# Designing a minibinder against RsbS

The target is the RsbT antagonist protein RsbS from Thermomonosporaceae.

Target sequence: MDRVPVLELDGVLLASIQTELTDATVVALQEDLLDRAAATGADGVVIDVSAVEVIDSYLARVLTEITLAVRMLAARTVVAGMRPAVAVTLVEMGLDLPGVETARSPAHALEMLARR

Starting binder: MTLKEAYEEVEKEREKKGDDNALAEIESIGDGILLAFEFSDGSFFGYYEKDPEQKYRWLKNEEELDEFEEELQ

In silico complex, binder last:
Amino acid sequence: MDRVPVLELDGVLLASIQTELTDATVVALQEDLLDRAAATGADGVVIDVSAVEVIDSYLARVLTEITLAVRMLAARTVVAGMRPAVAVTLVEMGLDLPGVETARSPAHALEMLARR
Amino acid sequence: MTLKEAYEEVEKEREKKGDDNALAEIESIGDGILLAFEFSDGSFFGYYEKDPEQKYRWLKNEEELDEFEEELQ
Repeated sequence: MDRVPVLELDGVLLASIQTELTDATVVALQEDLLDRAAATGADGVVIDVSAVEVIDSYLARVLTEITLAVRMLAARTVVAGMRPAVAVTLVEMGLDLPGVETARSPAHALEMLARR
Repeated sequence: MTLKEAYEEVEKEREKKGDDNALAEIESIGDGILLAFEFSDGSFFGYYEKDPEQKYRWLKNEEELDEFEEELQ
């Protein structure tokens, strides 16, 4: 099972999705992010999806669940790097991302999180 | 303009600019959803949907995007 690496930088966790994700890989990422956020007391989580060409309702739901869980730890989630097609698909599915902030890039996401 | 039509316009502009790095963000504003498509030259296409109303605007920079967002509040 390929795992998405989770990096820590200045109180922020960063995960970059570089390949197509299986259901198992998504679940592992969710668990890794939550475990690391709880252990480190991270202020925020940045999920870089710039390599994602196609998003489905499962990944969208997982992102929402991560955001809700991270917020219970007093932290924020920013989804960064959505391609136009991904953003359109999310809106067409009628999925709002409650409590999820979005940014155009990981650098912008880090700036957003630093302004707290 | 529908969301599908808006995406087609974004794709046309991306191809015209030769832009392989266009990005997007989604924001809830009021009771609607804003999609902000950013091109590599720093310009944007803003598309706002609040069923059944739709608004859209080509924007030269982030200041114009901010102004568009304020109008949607």

Every structure and binding outcome described here comes from a computer prediction, not from a measurement.

## The first strand and its surroundings

Problem: Trial 1 makes the binder loop replacements D20P+N21D+D51G. D20 forms a backbone hydrogen bond with target R83, N21 grazes that arginine, and D51 has no lasting contact. What follows?

Solution: Predicted binding is about the same, so the starting design remains the parent sequence. P20 keeps the bond, which apparently does not need an aspartate side chain.

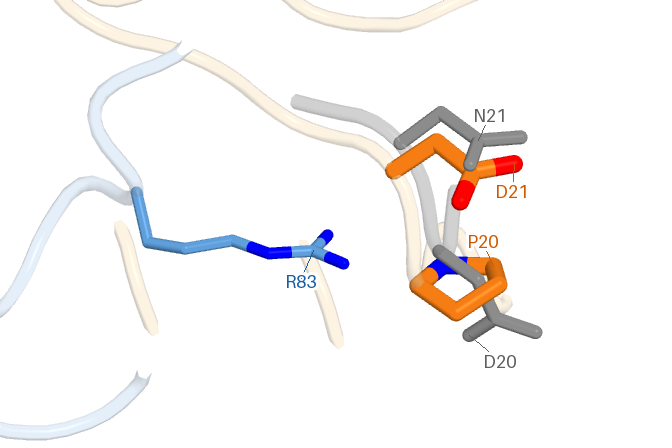
D20P+N21D beside target R83, with old side chains in gray, new ones in orange and target residues in blue. Dashes in these pictures mark polar contacts in a single prediction; some don't hold up in repeat predictions, and the text doesn't count them.

Problem: Binder E25 forms a salt bridge with target R104, and binder F37 rests on target P84 and V88. How does trial 2, E25H+F37L, fare?

Solution: The modelled interface deteriorates. H25 hydrogen-bonds to target T102 and touches A103, but the bridge is gone. L37 reaches only P84, and binder I26 and L35 also lose contacts. Despite gains elsewhere, thinner hydrophobic packing may be the cost.

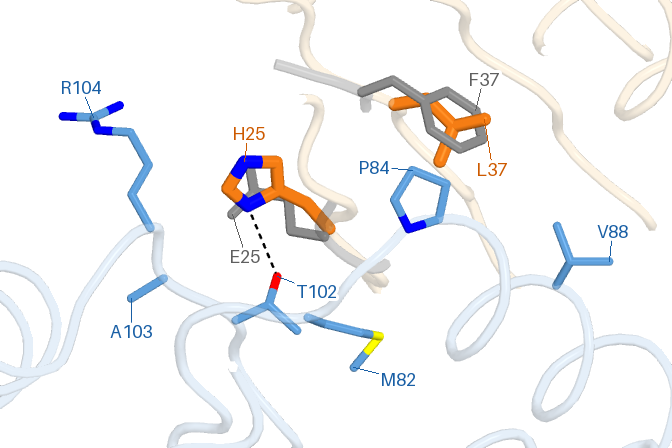
E25H+F37L with target P84, V88, T102 and R104.

Problem: Trial 3 is Y7L+N21D+E25R. Binder Y7 covers target P84, A85 and V88, N21 brushes target R83, and E25 pairs with target R104. Does reversing a charge matter?

Solution: The prediction hardly moves. L7 covers the same three residues, while R25 only grazes target T102. Both E25 and binder E62 lose their bridges to R104, suggesting that these are dispensable.

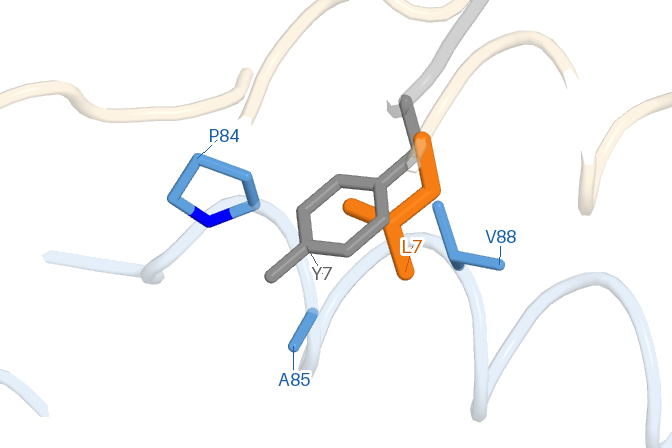
Y7L against target P84, A85 and V88.

Problem: Binder Y7 lies on target P84, A85 and V88, and binder A24 bonds backbone to backbone with target M82. What does Y7F+A24F do in trial 4?

Solution: The variant is predicted to bind far worse, with no reliable placement on the target. Since position 7 tolerated leucine, suspicion falls on F24, whose ring may hold the two backbones apart.

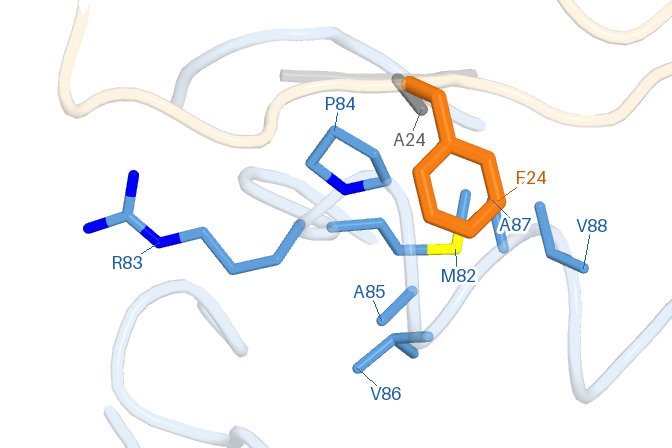
A24F, overlaid on the earlier design's pose, near target M82, P84 and A87.

Problem: Trial 5 introduces A22W+A24L+L35M. Binder A22 skims target R83 and P84, A24 bonds to target M82, and L35 contacts target A87, V88 and V91. Is there room?

Solution: The modelled interface deteriorates sharply, and the binder's position becomes uncertain. Crowding at 24 is again plausible, although the bulky W22 or the flexible M35 could contribute.

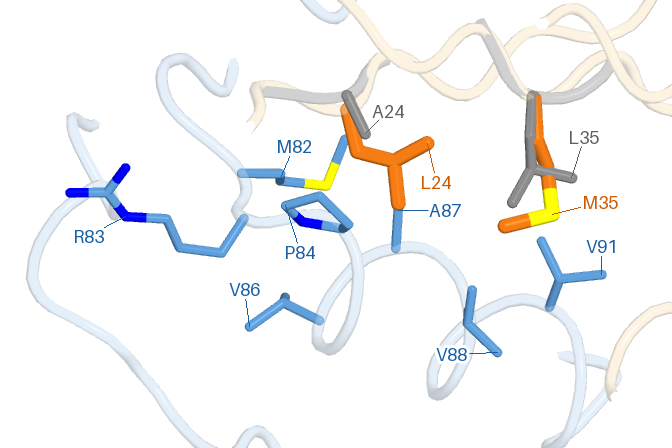
A24L+L35M, overlaid on the earlier design's pose, near target M82, A87 and V91.

Problem: Binder E25 and E62 both bridge to target R104. Binder I26 nestles against target M82, A87, L90 and V91, with a backbone bond to T102. What comes of trial 6, E25S+I26L+E62W?

Solution: Predicted binding holds roughly level. S25 grazes T102 and W62 makes no lasting contact, so again the bridges look optional. L26 loses V91 and the backbone bond but retains M82, A87 and L90, probably because it matches isoleucine in size and hydrophobicity.

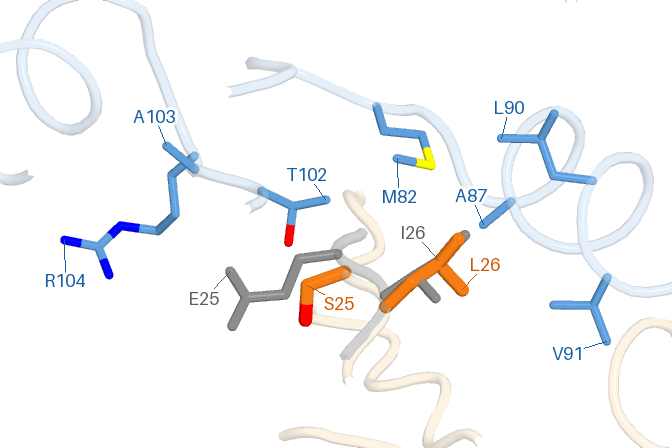
I26L+E25S with target M82, A87, L90 and R104.

Problem: Trial 7 brings L23A+S28H to the first strand. Binder L23 touches target G81 and R104, while S28 has no steady partner. What is the effect?

Solution: This design is predicted to bind better and becomes the parent sequence. A23 keeps only R104, and binder L35 loses target V88, but H28 lies against target D96 and hydrogen-bonds to its backbone. Histidine's longer reach may add an anchor, though neither replacement is tested alone.

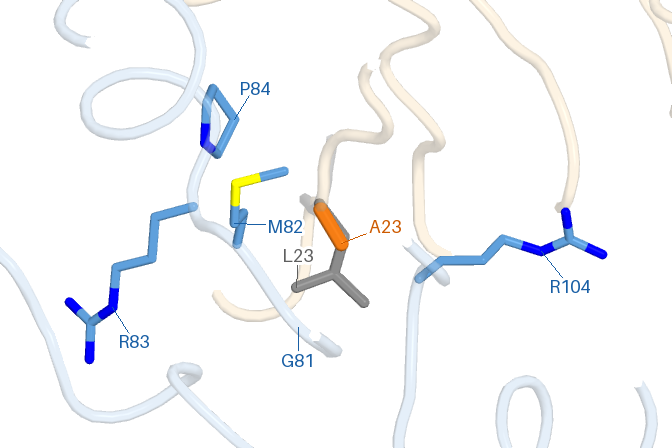
L23A near target G81 and R104.

## Around target P84 and R104

Problem: In trial 8, V10W+A22M+A24I enlarges three binder residues. V10 has rested on target P84, A22 skims R83 and P84, and A24 bonds to the M82 backbone. How does the interface respond?

Solution: Predicted binding is much worse. All three new side chains touch P84, and I24 also meets target M82 and A87, but its backbone bond disappears and binder I26 loses target L90. The extra bulk seems to displace the strand.

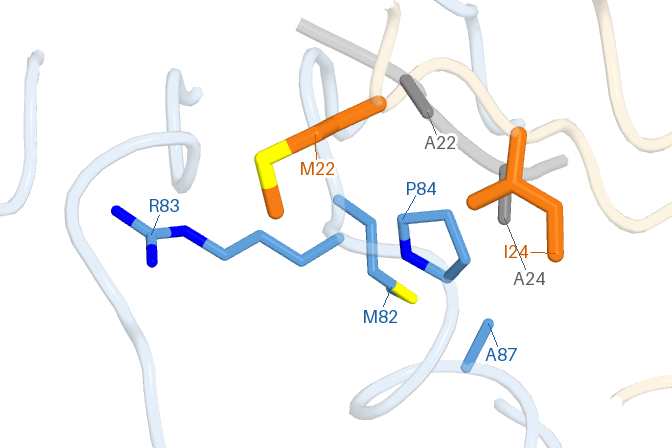
A24I+A22M beside target M82, P84 and A87.

Problem: Binder A24 pairs with the backbone of target M82, and binder F37 covers target P84 and V88. Does trial 9, A24L+F37V, which grows one and shrinks the other, change anything?

Solution: The modelled interface deteriorates severely, leaving no trustworthy pose. Space freed at 37 apparently cannot accommodate leucine at 24, and removing the ring may do its own harm.

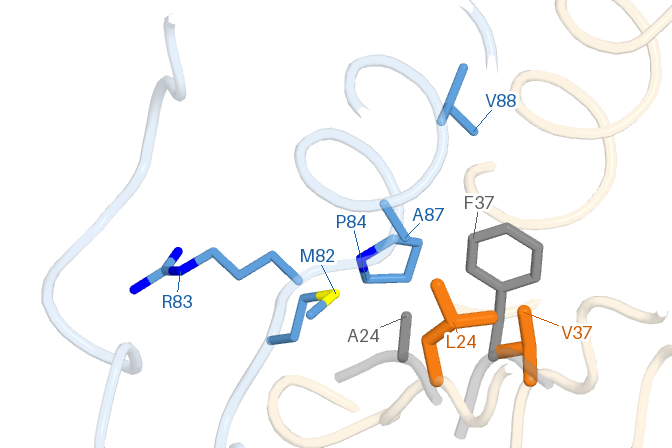
A24L+F37V with target M82, P84 and V88.

Problem: Trial 10 is Y7L+A23F+E49Q. Binder Y7 sits on target P84, A85 and V88, A23 touches target R104, and E49 has no regular contact. What happens with a ring at 23?

Solution: The design comes out about even with the parent sequence. L7 preserves its contacts, Q49 grazes target V91, and F23 spreads across target S50, G81, M82, R83 and R104. Neighbouring side chains on a strand point opposite ways, which may explain why 23 accepts bulk when 24 seems not to.

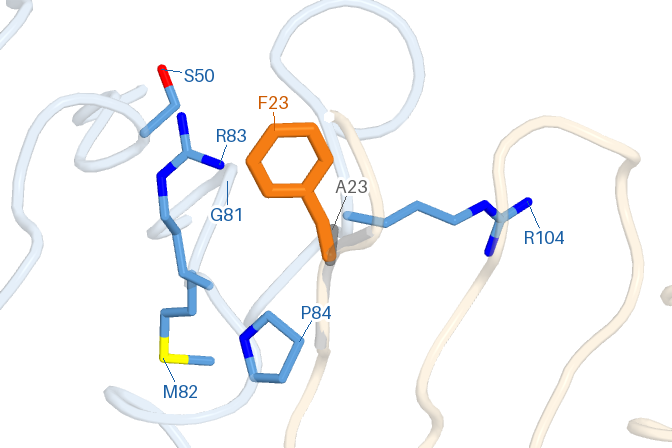
A23F among target S50, G81, M82, R83 and R104.

## The binder's sheet and the target's hydrophobic patch

Problem: Binder H28 bonds to target D96, F44 leans on target R104, and E11 has no steady contact. Where does E11T+H28Q+F44I take trial 11?

Solution: It is predicted to bind far worse. Q28 merely brushes D96, T11 and I44 have no steady partners, and binder I26 loses target A87 and L90. The lost hydrogen bond may matter, as may a change in the sheet around 44.

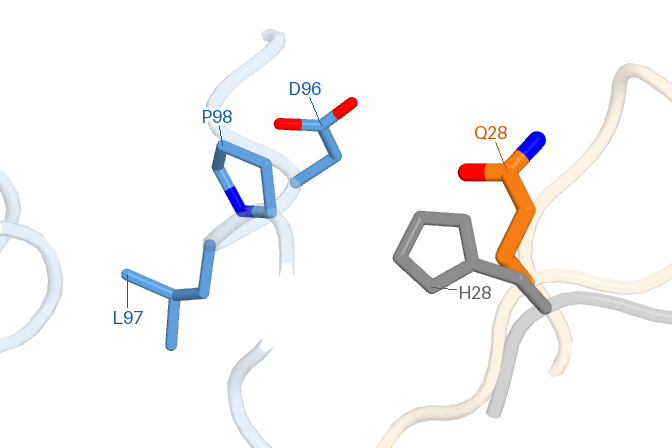
H28Q beside target D96, L97 and P98.

Problem: Trial 12 applies A24I+I26Q. Binder A24 bonds to target M82, while I26 packs against target M82, A87 and L90 and bonds to T102. What results?

Solution: Predicted binding falls steeply, and no dependable pose emerges. Glutamine brings a polar amide to a hydrophobic patch, but I24 also appeared in an earlier large decline, so either could be responsible.

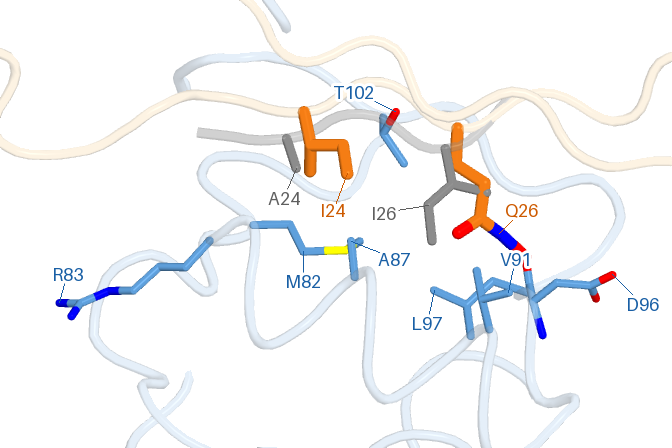
I26Q+A24I with target M82, A87 and T102.

Problem: Binder Y7 covers target P84, A85 and V88, and I26 fills the space by target M82, A87 and L90. How does Y7W+I26A do in trial 13?

Solution: The modelled interface deteriorates greatly, with the binding position unresolved. Alanine probably leaves a cavity that isoleucine or leucine fills, and tryptophan may be too large at 7.

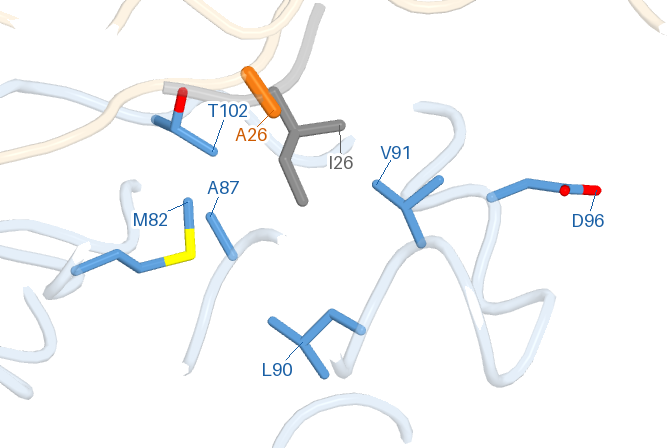
I26A facing target M82, A87 and L90.

Problem: Trial 14 makes L3I+L35H+F44Q. Binder L3 touches target V88 and V91, L35 touches A87 and V91, and F44 meets R104. What is the outcome?

Solution: The variant is predicted to bind much worse. I3 keeps both contacts, but H35 retains only V91, Q44 leaves R104, and binder I26 loses target M82, A87 and L90. The two polar replacements probably unsettle the sheet's hydrophobic packing.

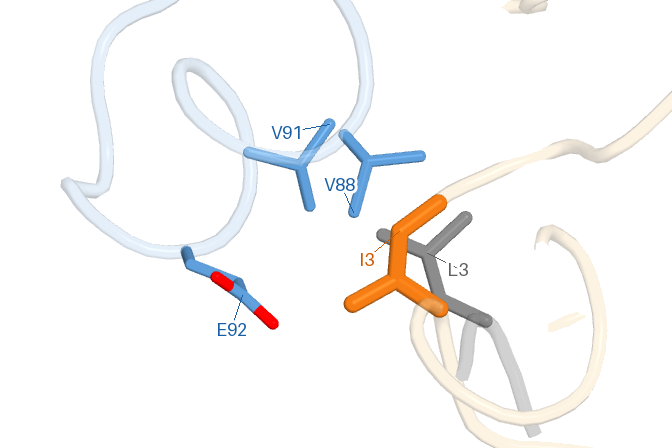
L3I against target V88, V91 and E92.

## The polar rim and the loop before the first strand

Problem: Binder K4 and G30 have no steady partners. In the current parent sequence, E25 contacts target A103, bridges to R104, and hydrogen-bonds to H108 and the R104 backbone. What does trial 15, K4R+E25R+G30S, yield?

Solution: The modelled interface improves, making this the parent sequence. R4 forms a salt bridge with target E92, while R25 bonds to the T102 backbone and lies along T102, A103 and H108. S30 makes no lasting contact. Binder N21 and E38 gain backbone bonds to R104, though E38 loses its bridge. E25R brought no gain in trial 3, so the benefit may come from R4 or depend on context.

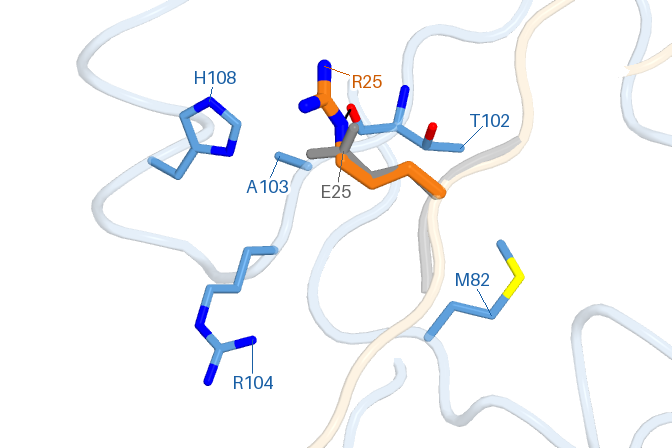
E25R with target T102, A103, R104 and H108.

Problem: Trial 16 combines Y7L+A22V. Binder Y7 rests on target P84, A85 and V88, and A22 grazes R83 and P84. Does the prediction shift?

Solution: It stays about the same. L7 keeps all three contacts, and V22 and binder V10 settle on P84, while R25 loses its bond to target T102. Position 7 seems to need hydrophobic cover more than a ring.

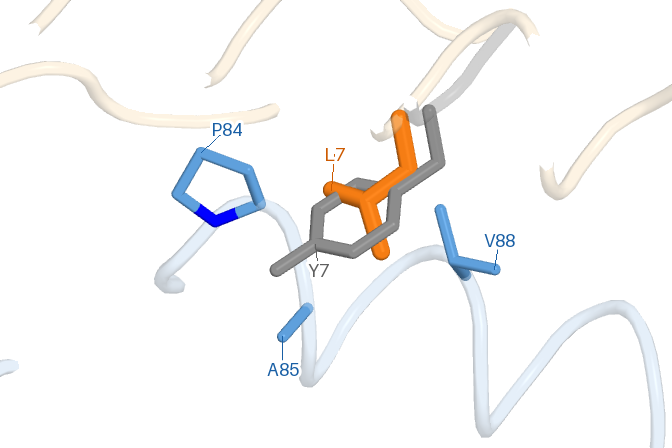
Y7L over target P84, A85 and V88.

Problem: Binder A24 bonds to target M82, R25 lies along target T102, A103 and H108, and E38 holds target R104. What becomes of trial 17, A24Y+R25M+E38G?

Solution: Predicted binding is far worse, and the binder cannot be placed with confidence. Tyrosine fits the pattern of crowding at 24, but M25 gives up a charged group and G38 may weaken its strand.

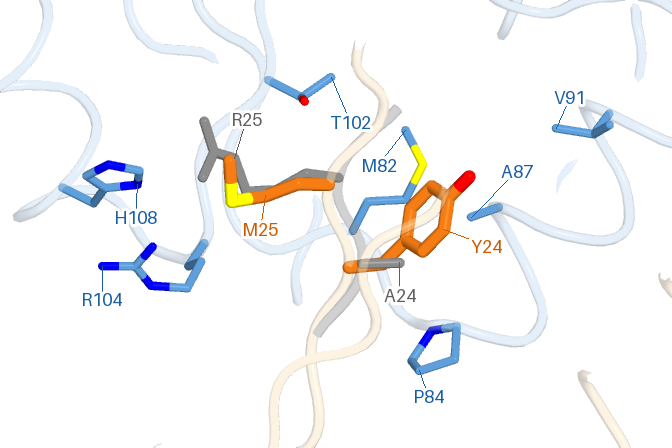
A24Y+R25M near target M82, T102 and H108.

Problem: Trial 18 is A22V+K55R. Binder A22 skims target R83 and P84, while K55 has no steady contact. What changes?

Solution: The modelled interface is essentially as good as before. V22 rests on P84 and R55 finds no partner, so the added contact appears to be worth little.

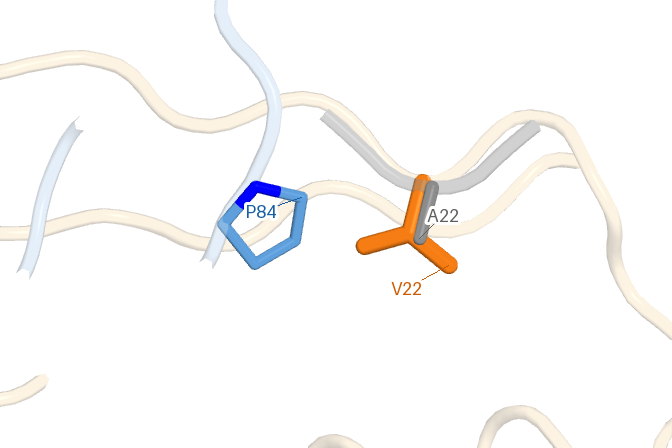
A22V beside target P84.

Problem: Binder E9 and D20 now lack steady contacts, and A22 brushes target R83 and P84. How does E9A+D20P+A22V compare in trial 19?

Solution: Predicted binding is much the same, and the parent sequence stands. V22 again meets P84, while A9 and P20 stay unengaged. Binder N21 and E38 lose their backbone bonds to target R104 as E38 regains its bridge, suggesting interchangeable ways to hold this arginine.

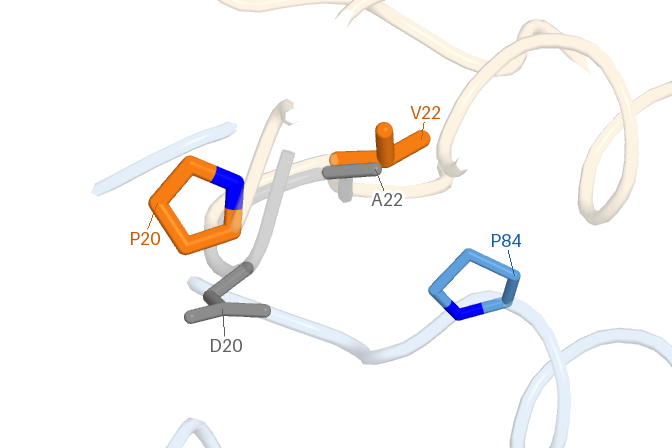
A22V+D20P near target P84.

## What RsbS wants from a binder

The best design is that of trial 15, carrying K4R+L23A+E25R+S28H+G30S. It is predicted to bind better than the start, with a confidently modelled interface.

Final binder: MTLREAYEEVEKEREKKGDDNAAARIEHISDGILLAFEFSDGSFFGYYEKDPEQKYRWLKNEEELDEFEEELQ

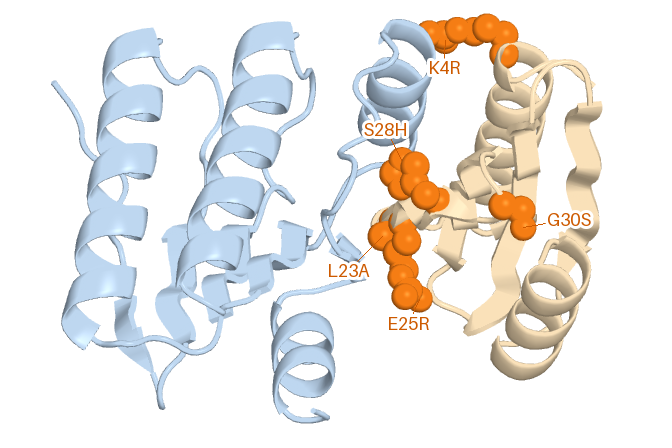
The final complex, with the target in pale blue, the binder in pale orange and side chains that differ from the start as orange spheres.

The predictions favor a binder strand that bonds to target M82 through the backbone of position 24 and to target T102 through position 26. They favor alanine at 24: every larger residue there accompanies a large decline, although always alongside other replacements.

They also favor hydrophobic cover: isoleucine or leucine at 26 against target M82, A87 and L90, tyrosine or leucine at 7 over P84, A85 and V88, and L3, I33, L35 and F37 across P84, V88 and V91. At the rim, the preferred combination places binder H28 at target D96, R4 at E92, and R25 along T102, A103 and H108.

Binder positions 20, 22 and 23 appear permissive, and the bridges from 25 and 62 to target R104 appear optional. The predictions argue against bulk at 24, small or polar residues at 26, a polar residue at 35, and giving up H28, F37 or F44, with the caution that none of these changes is tested alone.